Side-chain swaps in a minibinder against a NUDIX hydrolase

The target was a NUDIX hydrolase from Noviherbaspirillum sp.

Target sequence: MFKKPAPVSVGIIPSSTPGHIILVERSDGGIALPGGNVDEMEDASAALNREVFEETGLELDVSQWRLFYSAITPHNKLLLFSYYPQPVALPLAFTPNDEVLRVFSAAWNTPLKFPLHETAVQKWSMGAALVPAQPACTETWLQIGEGNADGFRSDDTRHPVRDAA

Starting binder: MASERDDEYFNRQAYKLLLKASYLESSSDPEVVGRVKRSLEAMVEEMRELLARLSGEGNRELLENHLETAEKIFEEQEERER

Folding the sequences together gives this model.
Amino acid sequence: MFKKPAPVSVGIIPSSTPGHIILVERSDGGIALPGGNVDEMEDASAALNREVFEETGLELDVSQWRLFYSAITPHNKLLLFSYYPQPVALPLAFTPNDEVLRVFSAAWNTPLKFPLHETAVQKWSMGAALVPAQPACTETWLQIGEGNADGFRSDDTRHPVRDAA
Amino acid sequence: MASERDDEYFNRQAYKLLLKASYLESSSDPEVVGRVKRSLEAMVEEMRELLARLSGEGNRELLENHLETAEKIFEEQEERER
């Protein structure tokens, strides 16, 4: 009987570039969302914030993460997907390490190594998070590519104050 | 002190719900599982009450997704016990 794998906490971080999210190129190949294992006795958001710092150098506010999607892999691994509610600028400098070759900003619909990461991004981009869909706008400056930016929460500053109508 | 906003509390309870469910992975006897399931049901009820005040289709979808995930955890455990 296998011991159940540790839960994994994964984060979607909007970039300061509209329509982009922060991604990592893994040392074992492929592009993915930042994240990692939740250690025993560790809160899932604390684990995410720690892994994000380790992988990207970003020092984010642990209290801001919003859990919005969860799934179980065929190998019984729990994945917890959270988003950061404000756009984040890339670090000015990044030193490659054993786990991550580079940190970069790319369009939210960039192909990712893991199908569940792609699913999570699609759900996030479609307004599946806690914030209600954006009011219908005839134009939104955030949507570049497939999605319509009217529901996108990135740095059109999807803060409620702009959407309060 | 003032209580945290209901929205922030809902978010923290969702993390706790899923982690608590995931800790029932092995060696649980039926009475332990029953107690944890009742505890999880109480958490879900509290979150549903919060949901009524928070309004928003997104919160309802999140709760439903998390409940589905917890249910799959229990289904996997039941299959291992057979």

All structures and outcomes here were predicted computationally, and none was measured.

The L62T/T69E mutant was predicted to be a far weaker binder than the starting design, which remained the baseline. On binder helix 3, L62 had rested against target F68, and T69 had hydrogen-bonded to target S70. The mutant could not be placed reliably, so I can only infer that shrinking the leucine, or putting a long acid beside S70, spoiled the fit.

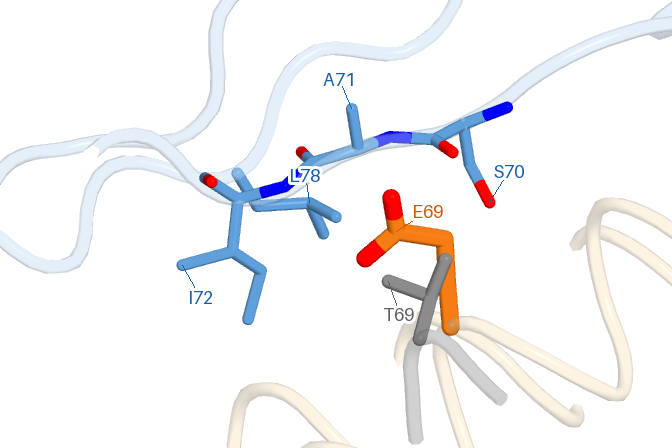
T69E overlaid on the earlier pose, with the old side chain gray, the new one orange, and target S70, I72 and L78 blue. The close-ups each come from a single predicted structure, whose polar contacts are dashed; the text follows the consensus of the predictions, so the two can differ.

What L18M/E25M did to predicted binding was strengthen it greatly. On helix 1, M18 kept the leucine's contact with target L80 and added L78, while position 25 left target K4 for N76 and L78. The pose shifted, bringing binder S26 against target K4. Flexible, nonpolar methionines plausibly covered the leucine patch better, though neither swap was tested alone. This mutant became the baseline.

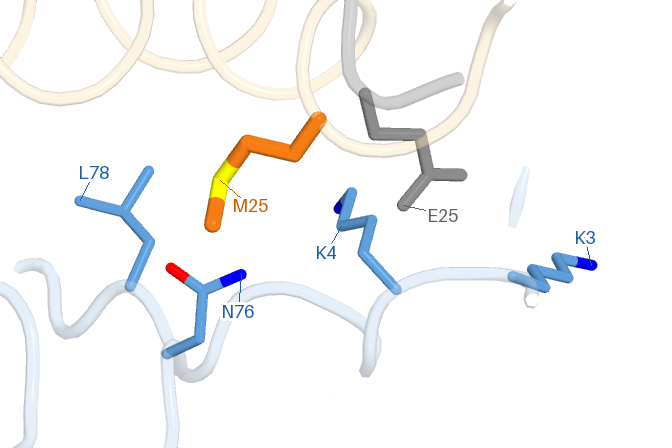
E25M among target K3, K4, N76 and L78.

The takeaway for N11Q/L19V was that modelled binding deteriorated sharply. Binder N11 had hydrogen-bonded to the backbone of target W65 and L67, and the longer glutamine kept only the bond to L67. Further along helix 1, L19 had leaned on target P7 and D43, whereas valine merely grazed P7 and L80. Either loss could have mattered.

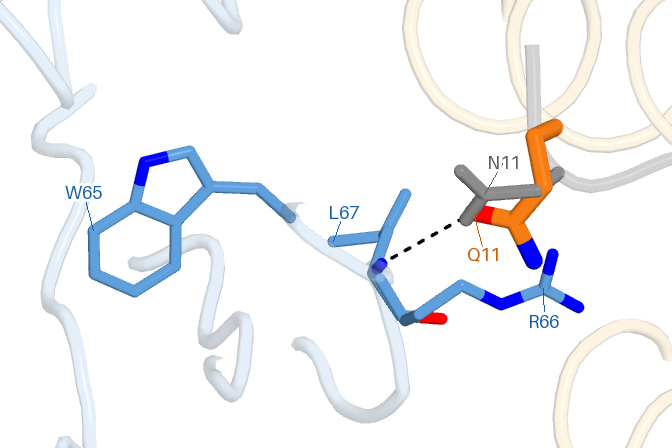
N11Q beside target W65, R66 and L67.

Next to the baseline, Y15V/S26K was predicted to bind far worse. Binder Y15, in the middle of helix 1, had nestled against target A44, S45 and L67 and hydrogen-bonded to S82 and the L67 backbone, while binder S26 had touched target K4. No dependable pose emerged. Valine lacks tyrosine's reach and hydroxyl, and the new lysine may also have been repelled by K4.

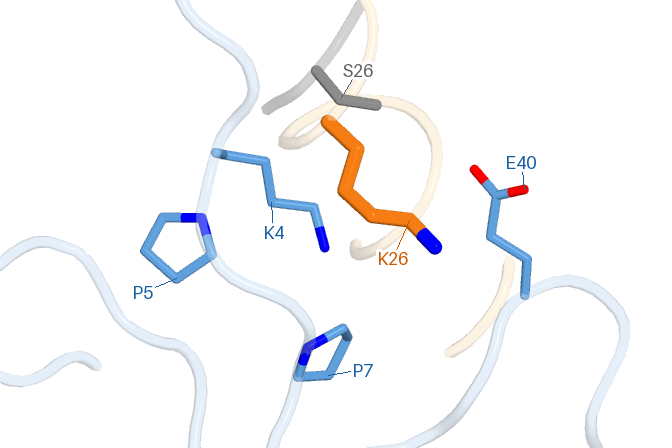
S26K overlaid on the earlier pose, near target K4, P7 and E40.

With Y15V/N59Q in place, the binder fell far short of the baseline in the prediction. N59, on helix 3, had made no consistent contact with the target, yet this mutant also lacked a credible pose. That pointed to the loss of Y15 as the likely shared cause.

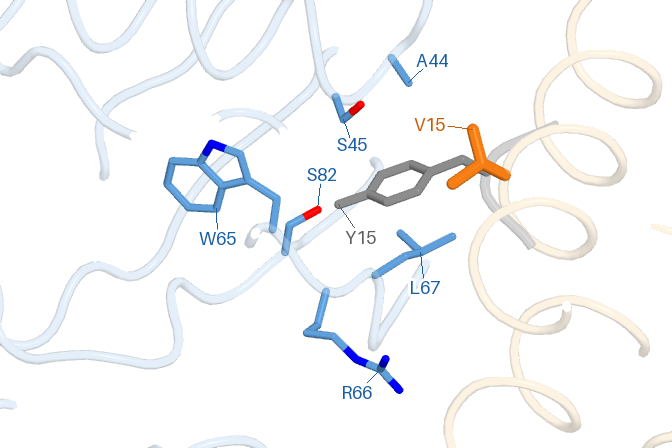
Y15V overlaid on the earlier pose, near target A44, S45, L67 and S82.

S28F/L62Y gave a much weaker predicted binder than the baseline. Binder S28 lay in a loop with no regular partner, and L62 had sat against target F68. Either new ring may have been too bulky, but without a trustworthy pose the contacts could not settle it.

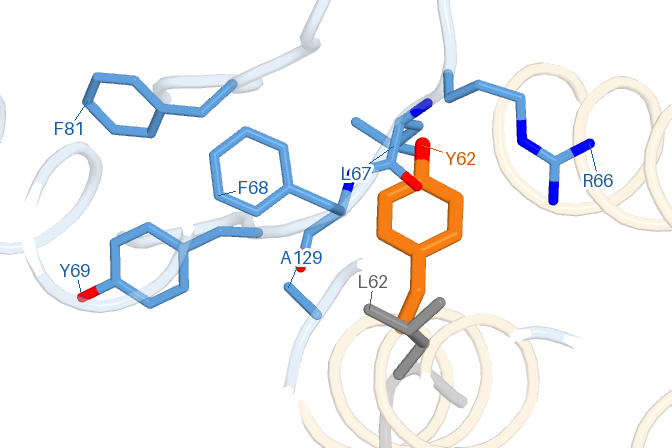
L62Y overlaid on the earlier pose, near target F68, Y69 and F81.

The computed effect of N11Y/I73V was to strengthen binding. Y11 kept the hydrogen bond to the target's L67 backbone, gave up W65 and R66, and reached V131 and Q134, hydrogen-bonding to the latter. On helix 3, I73 had pressed on target I72, while valine only skimmed I72 and L78. The tyrosine's reach seemed the likelier benefit, but the binder took a different pose, so the credit was uncertain. Both swaps entered the baseline.

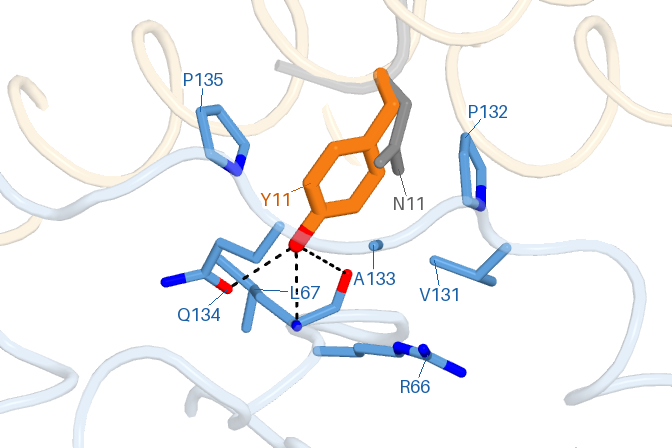
N11Y with the old binder overlaid on the new pose, near target L67, V131 and Q134.

For V73Y/R80F, predicted binding deteriorated badly. Y73 made fuller contact than valine, meeting target K4, I72 and L78. Near the end of helix 3, however, R80 had hydrogen-bonded to the target's F2 backbone and lain along K4, and phenylalanine hardly reached either. The pose shifted, and the backbone of binder L24 and S27 lost its bonds to target K4. The extra packing apparently did not repay these polar losses.

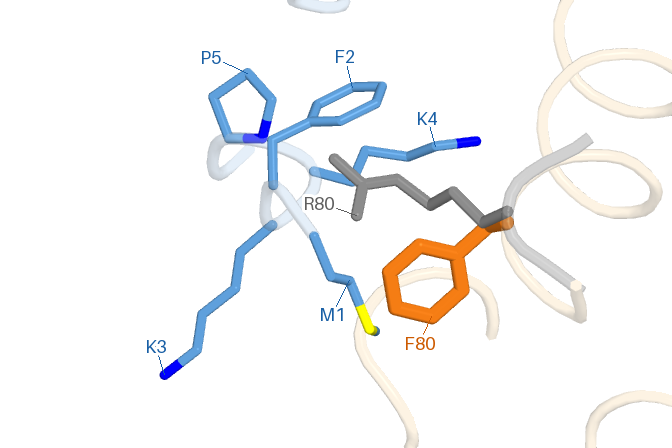
R80F beside target F2, K3 and K4.

Compared with the baseline, E8T/H66F bound far worse in the model. Binder E8 had only brushed target P132, and threonine found no lasting partner. On helix 3, H66 had contacted target L67, Y69 and S70, with a hydrogen bond to S70. Phenylalanine, which cannot make that bond, lay against L67 and F68 instead. I suspected this swap most, although binder Y15 also lost a bond to target D43 as the pose moved.

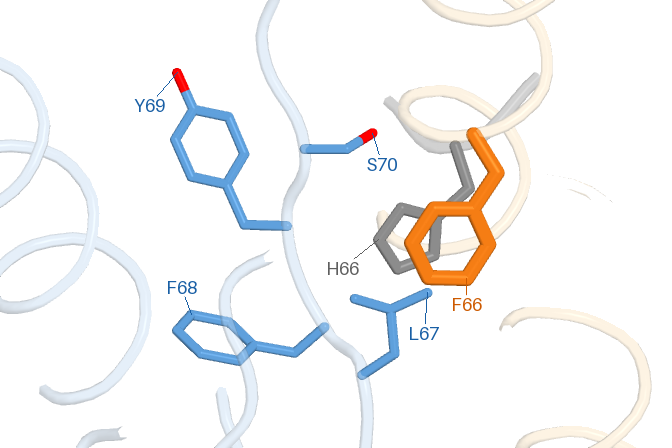
H66F beside target L67, F68, Y69 and S70.

Carrying Y23Q/R35N, the binder was expected to underperform the baseline by a wide margin. Y23, on helix 1, had covered target M41 and E42, and glutamine held neither. Position 35, on helix 2, had no stable contact before or after. Losing the ring probably loosened this edge, and the shifted pose also cost binder Y15 and R80 their bonds to target D43 and F2, respectively.

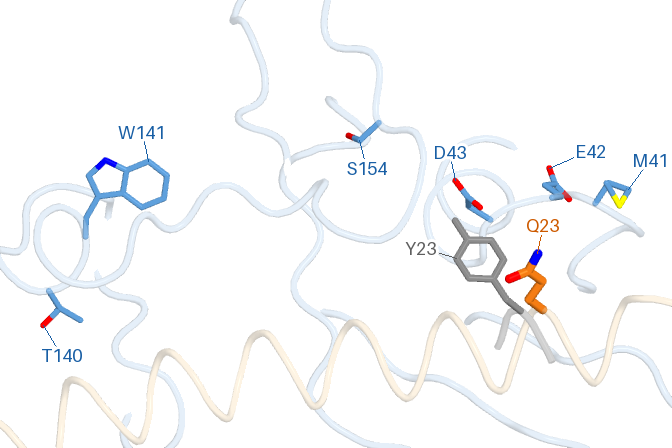
Y23Q near target M41, E42 and W141.

The N65Q/K72S mutant was computed to be a far weaker binder than the baseline. On helix 3, N65 had touched target Y69 and hydrogen-bonded to the backbone and side chain of S70, while K72 had lain across target I72. No convincing pose was found. Glutamine may have been too long for those bonds, or serine too short to cover the isoleucine.

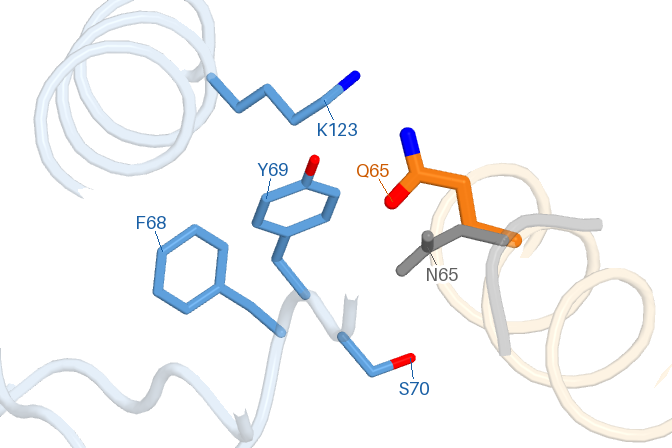
N65Q near target Y69, S70 and K123.

What K20M/K72I did was strengthen predicted binding. K20, on helix 1, had lacked a steady partner, whereas methionine reached target I144 and F152. The binder's new I72 kept the contact with the target's I72, which binder T69 now joined. Both swaps replaced a charge with a hydrophobic side chain facing nonpolar surface, a plausible source of the gain, and both were carried into the baseline.

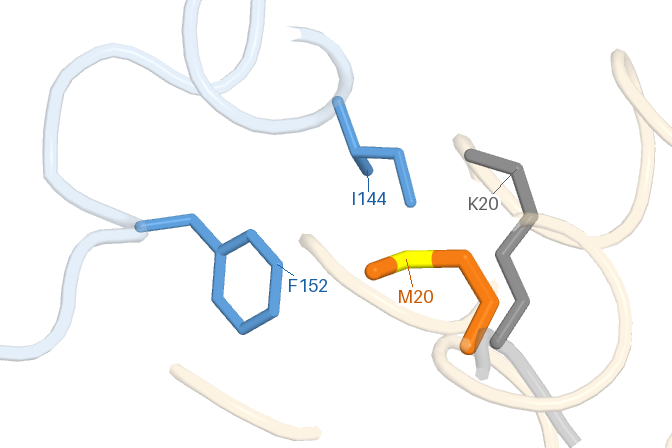
K20M beside target I144 and F152.

With L19M/S26K, modelled binding deteriorated. On helix 1, M19 added target A44 to the existing D43 contact, and K26 reached beyond target P7 to D39 and E40. Lysine beside acids looked attractive, but binder M25 lost target K4 and binder S27 lost target E40. The new contacts may have come at their neighbours' expense.

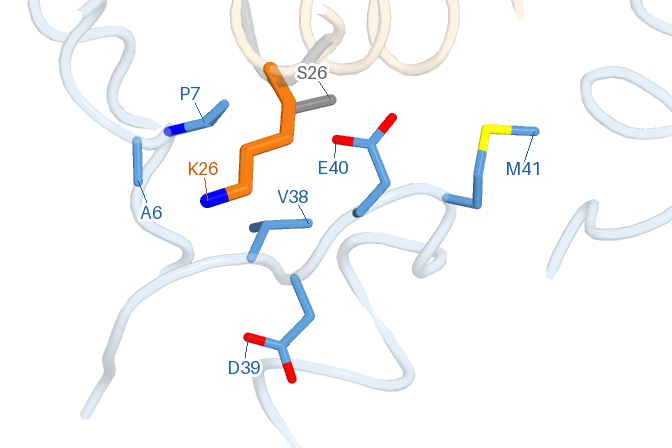
S26K beside target P7, D39 and E40.

Set against this newer baseline, Y15V/S26K was again predicted to bind far worse. Binder Y15 had by now been hydrogen-bonding to target D43 and S45 and resting on L67 and Q134, with binder S26 against target P7. As with every mutant carrying V15, the placement was unreliable. K26 had allowed a pose alongside M19, which again implicated the missing tyrosine.

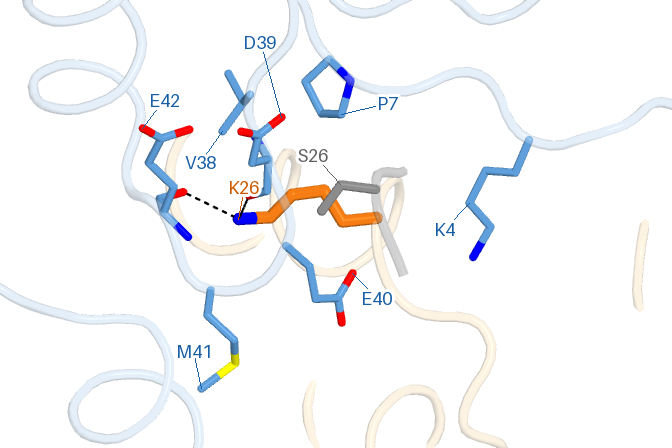
S26K among target K4, P7, D39 and E40.

With S26K/R80I in place, the binder greatly underperformed the baseline in the calculation. K26 again reached target D39 and E40, and binder M25 and S27 again lost target K4 and E40. I80 still touched target K4, as arginine had, but the pose shifted. The contacts did not explain why this drop was so large.

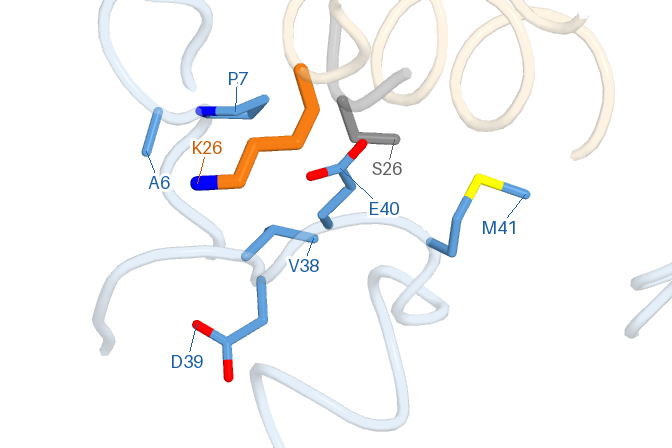
S26K near target P7, V38, D39 and E40.

Y11D/L24V made a far weaker predicted binder than the baseline. Binder Y11 had bonded to the target's L67 backbone and lain against V131 and P132, while binder L24 had bonded to target K4 through its own backbone. The mutant had no well-defined pose. A short, charged aspartate probably suited that nonpolar patch poorly, and valine, a poor helix former, may have disturbed the end of helix 1.

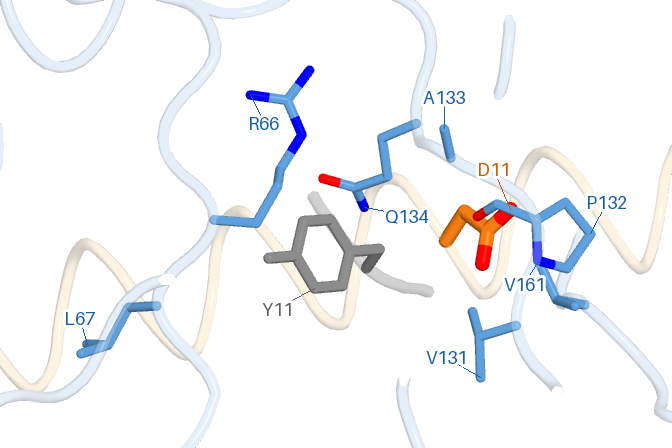
Y11D near target L67, V131 and P132.

The upshot of Y23I/T69N was a steep fall in computed binding. I23 kept the tyrosine's contact with target M41 but traded F152 for W141. N69, like threonine, bonded to target S70 and touched I72, and it added a bond to the S70 backbone. These local changes hardly explained the result, though the pose moved and binder Y15, M25 and S27 all lost contacts.

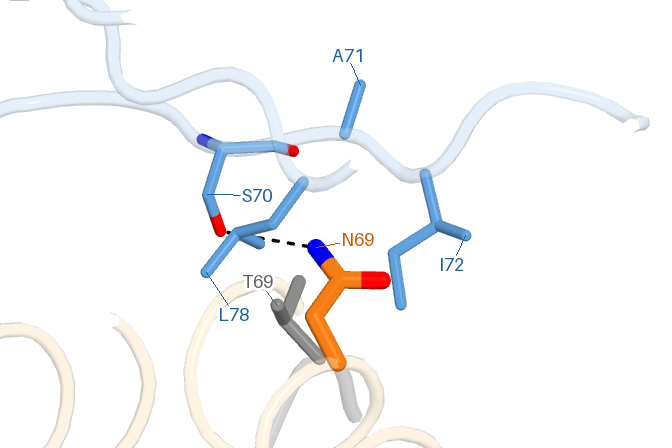
T69N beside target S70, A71 and I72.

Relative to the baseline, Y11F/K16T was expected to bind far worse. Binder K16, on helix 1, had only just reached target T140, whereas phenylalanine removed the hydroxyl with which Y11 could bond to the target's L67 backbone. That seemed the likelier cause, but the swaps came together and gave no reliable pose to inspect.

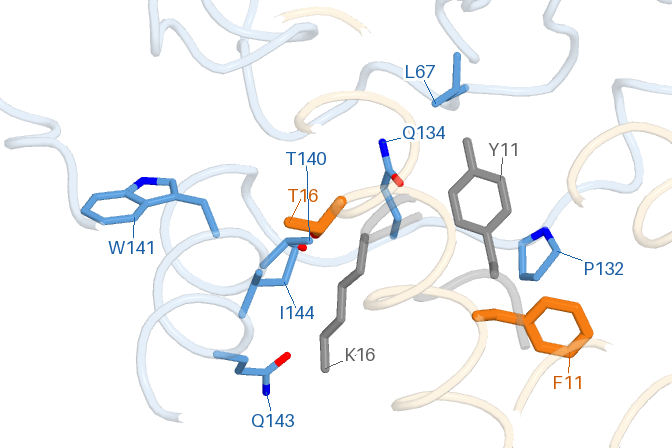
Y11F/K16T overlaid on the earlier pose, near target L67, P132 and T140.

The best design overall carried N11Y/L18M/K20M/E25M/K72I/I73V. It had a confidently modelled interface and was predicted to bind far better than the start.

Final binder: MASERDDEYFYRQAYKLMLMASYLMSSSDPEVVGRVKRSLEAMVEEMRELLARLSGEGNRELLENHLETAEIVFEEQEERER

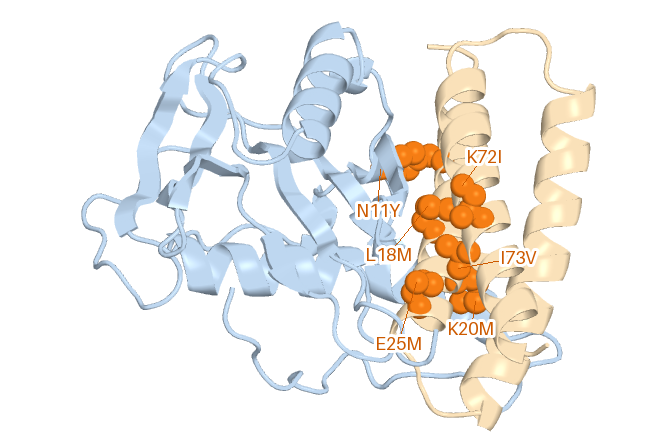
The final complex, with the target pale blue, the binder pale orange, and side chains that differ from the start as orange spheres.

The predictions favored an interface carried by binder helices 1 and 3. Helix 1 did best with tyrosines at 11 and 15, combining ring packing with hydrogen bonds to target L67, D43 and S45, and with another at 23 against target M41 and F152. Methionines suited binder positions 18 and 25, over target L80 and L78, and position 20, against target I144 and F152. On helix 3, the favored arrangement was polar N65, H66 and T69 bonding to target S70, flanked by hydrophobic L62 and I72 against target F68 and I72. Small residues at binder positions 26 and 73, and arginine at 80, went with preserved contacts around target K4.

The predictions argued against replacing those tyrosines, altering the residues around target S70, or adding bulk at binder positions 26 and 73, even when the new side chain gained contacts of its own. Because the swaps always came in pairs, each single-position preference remained an inference.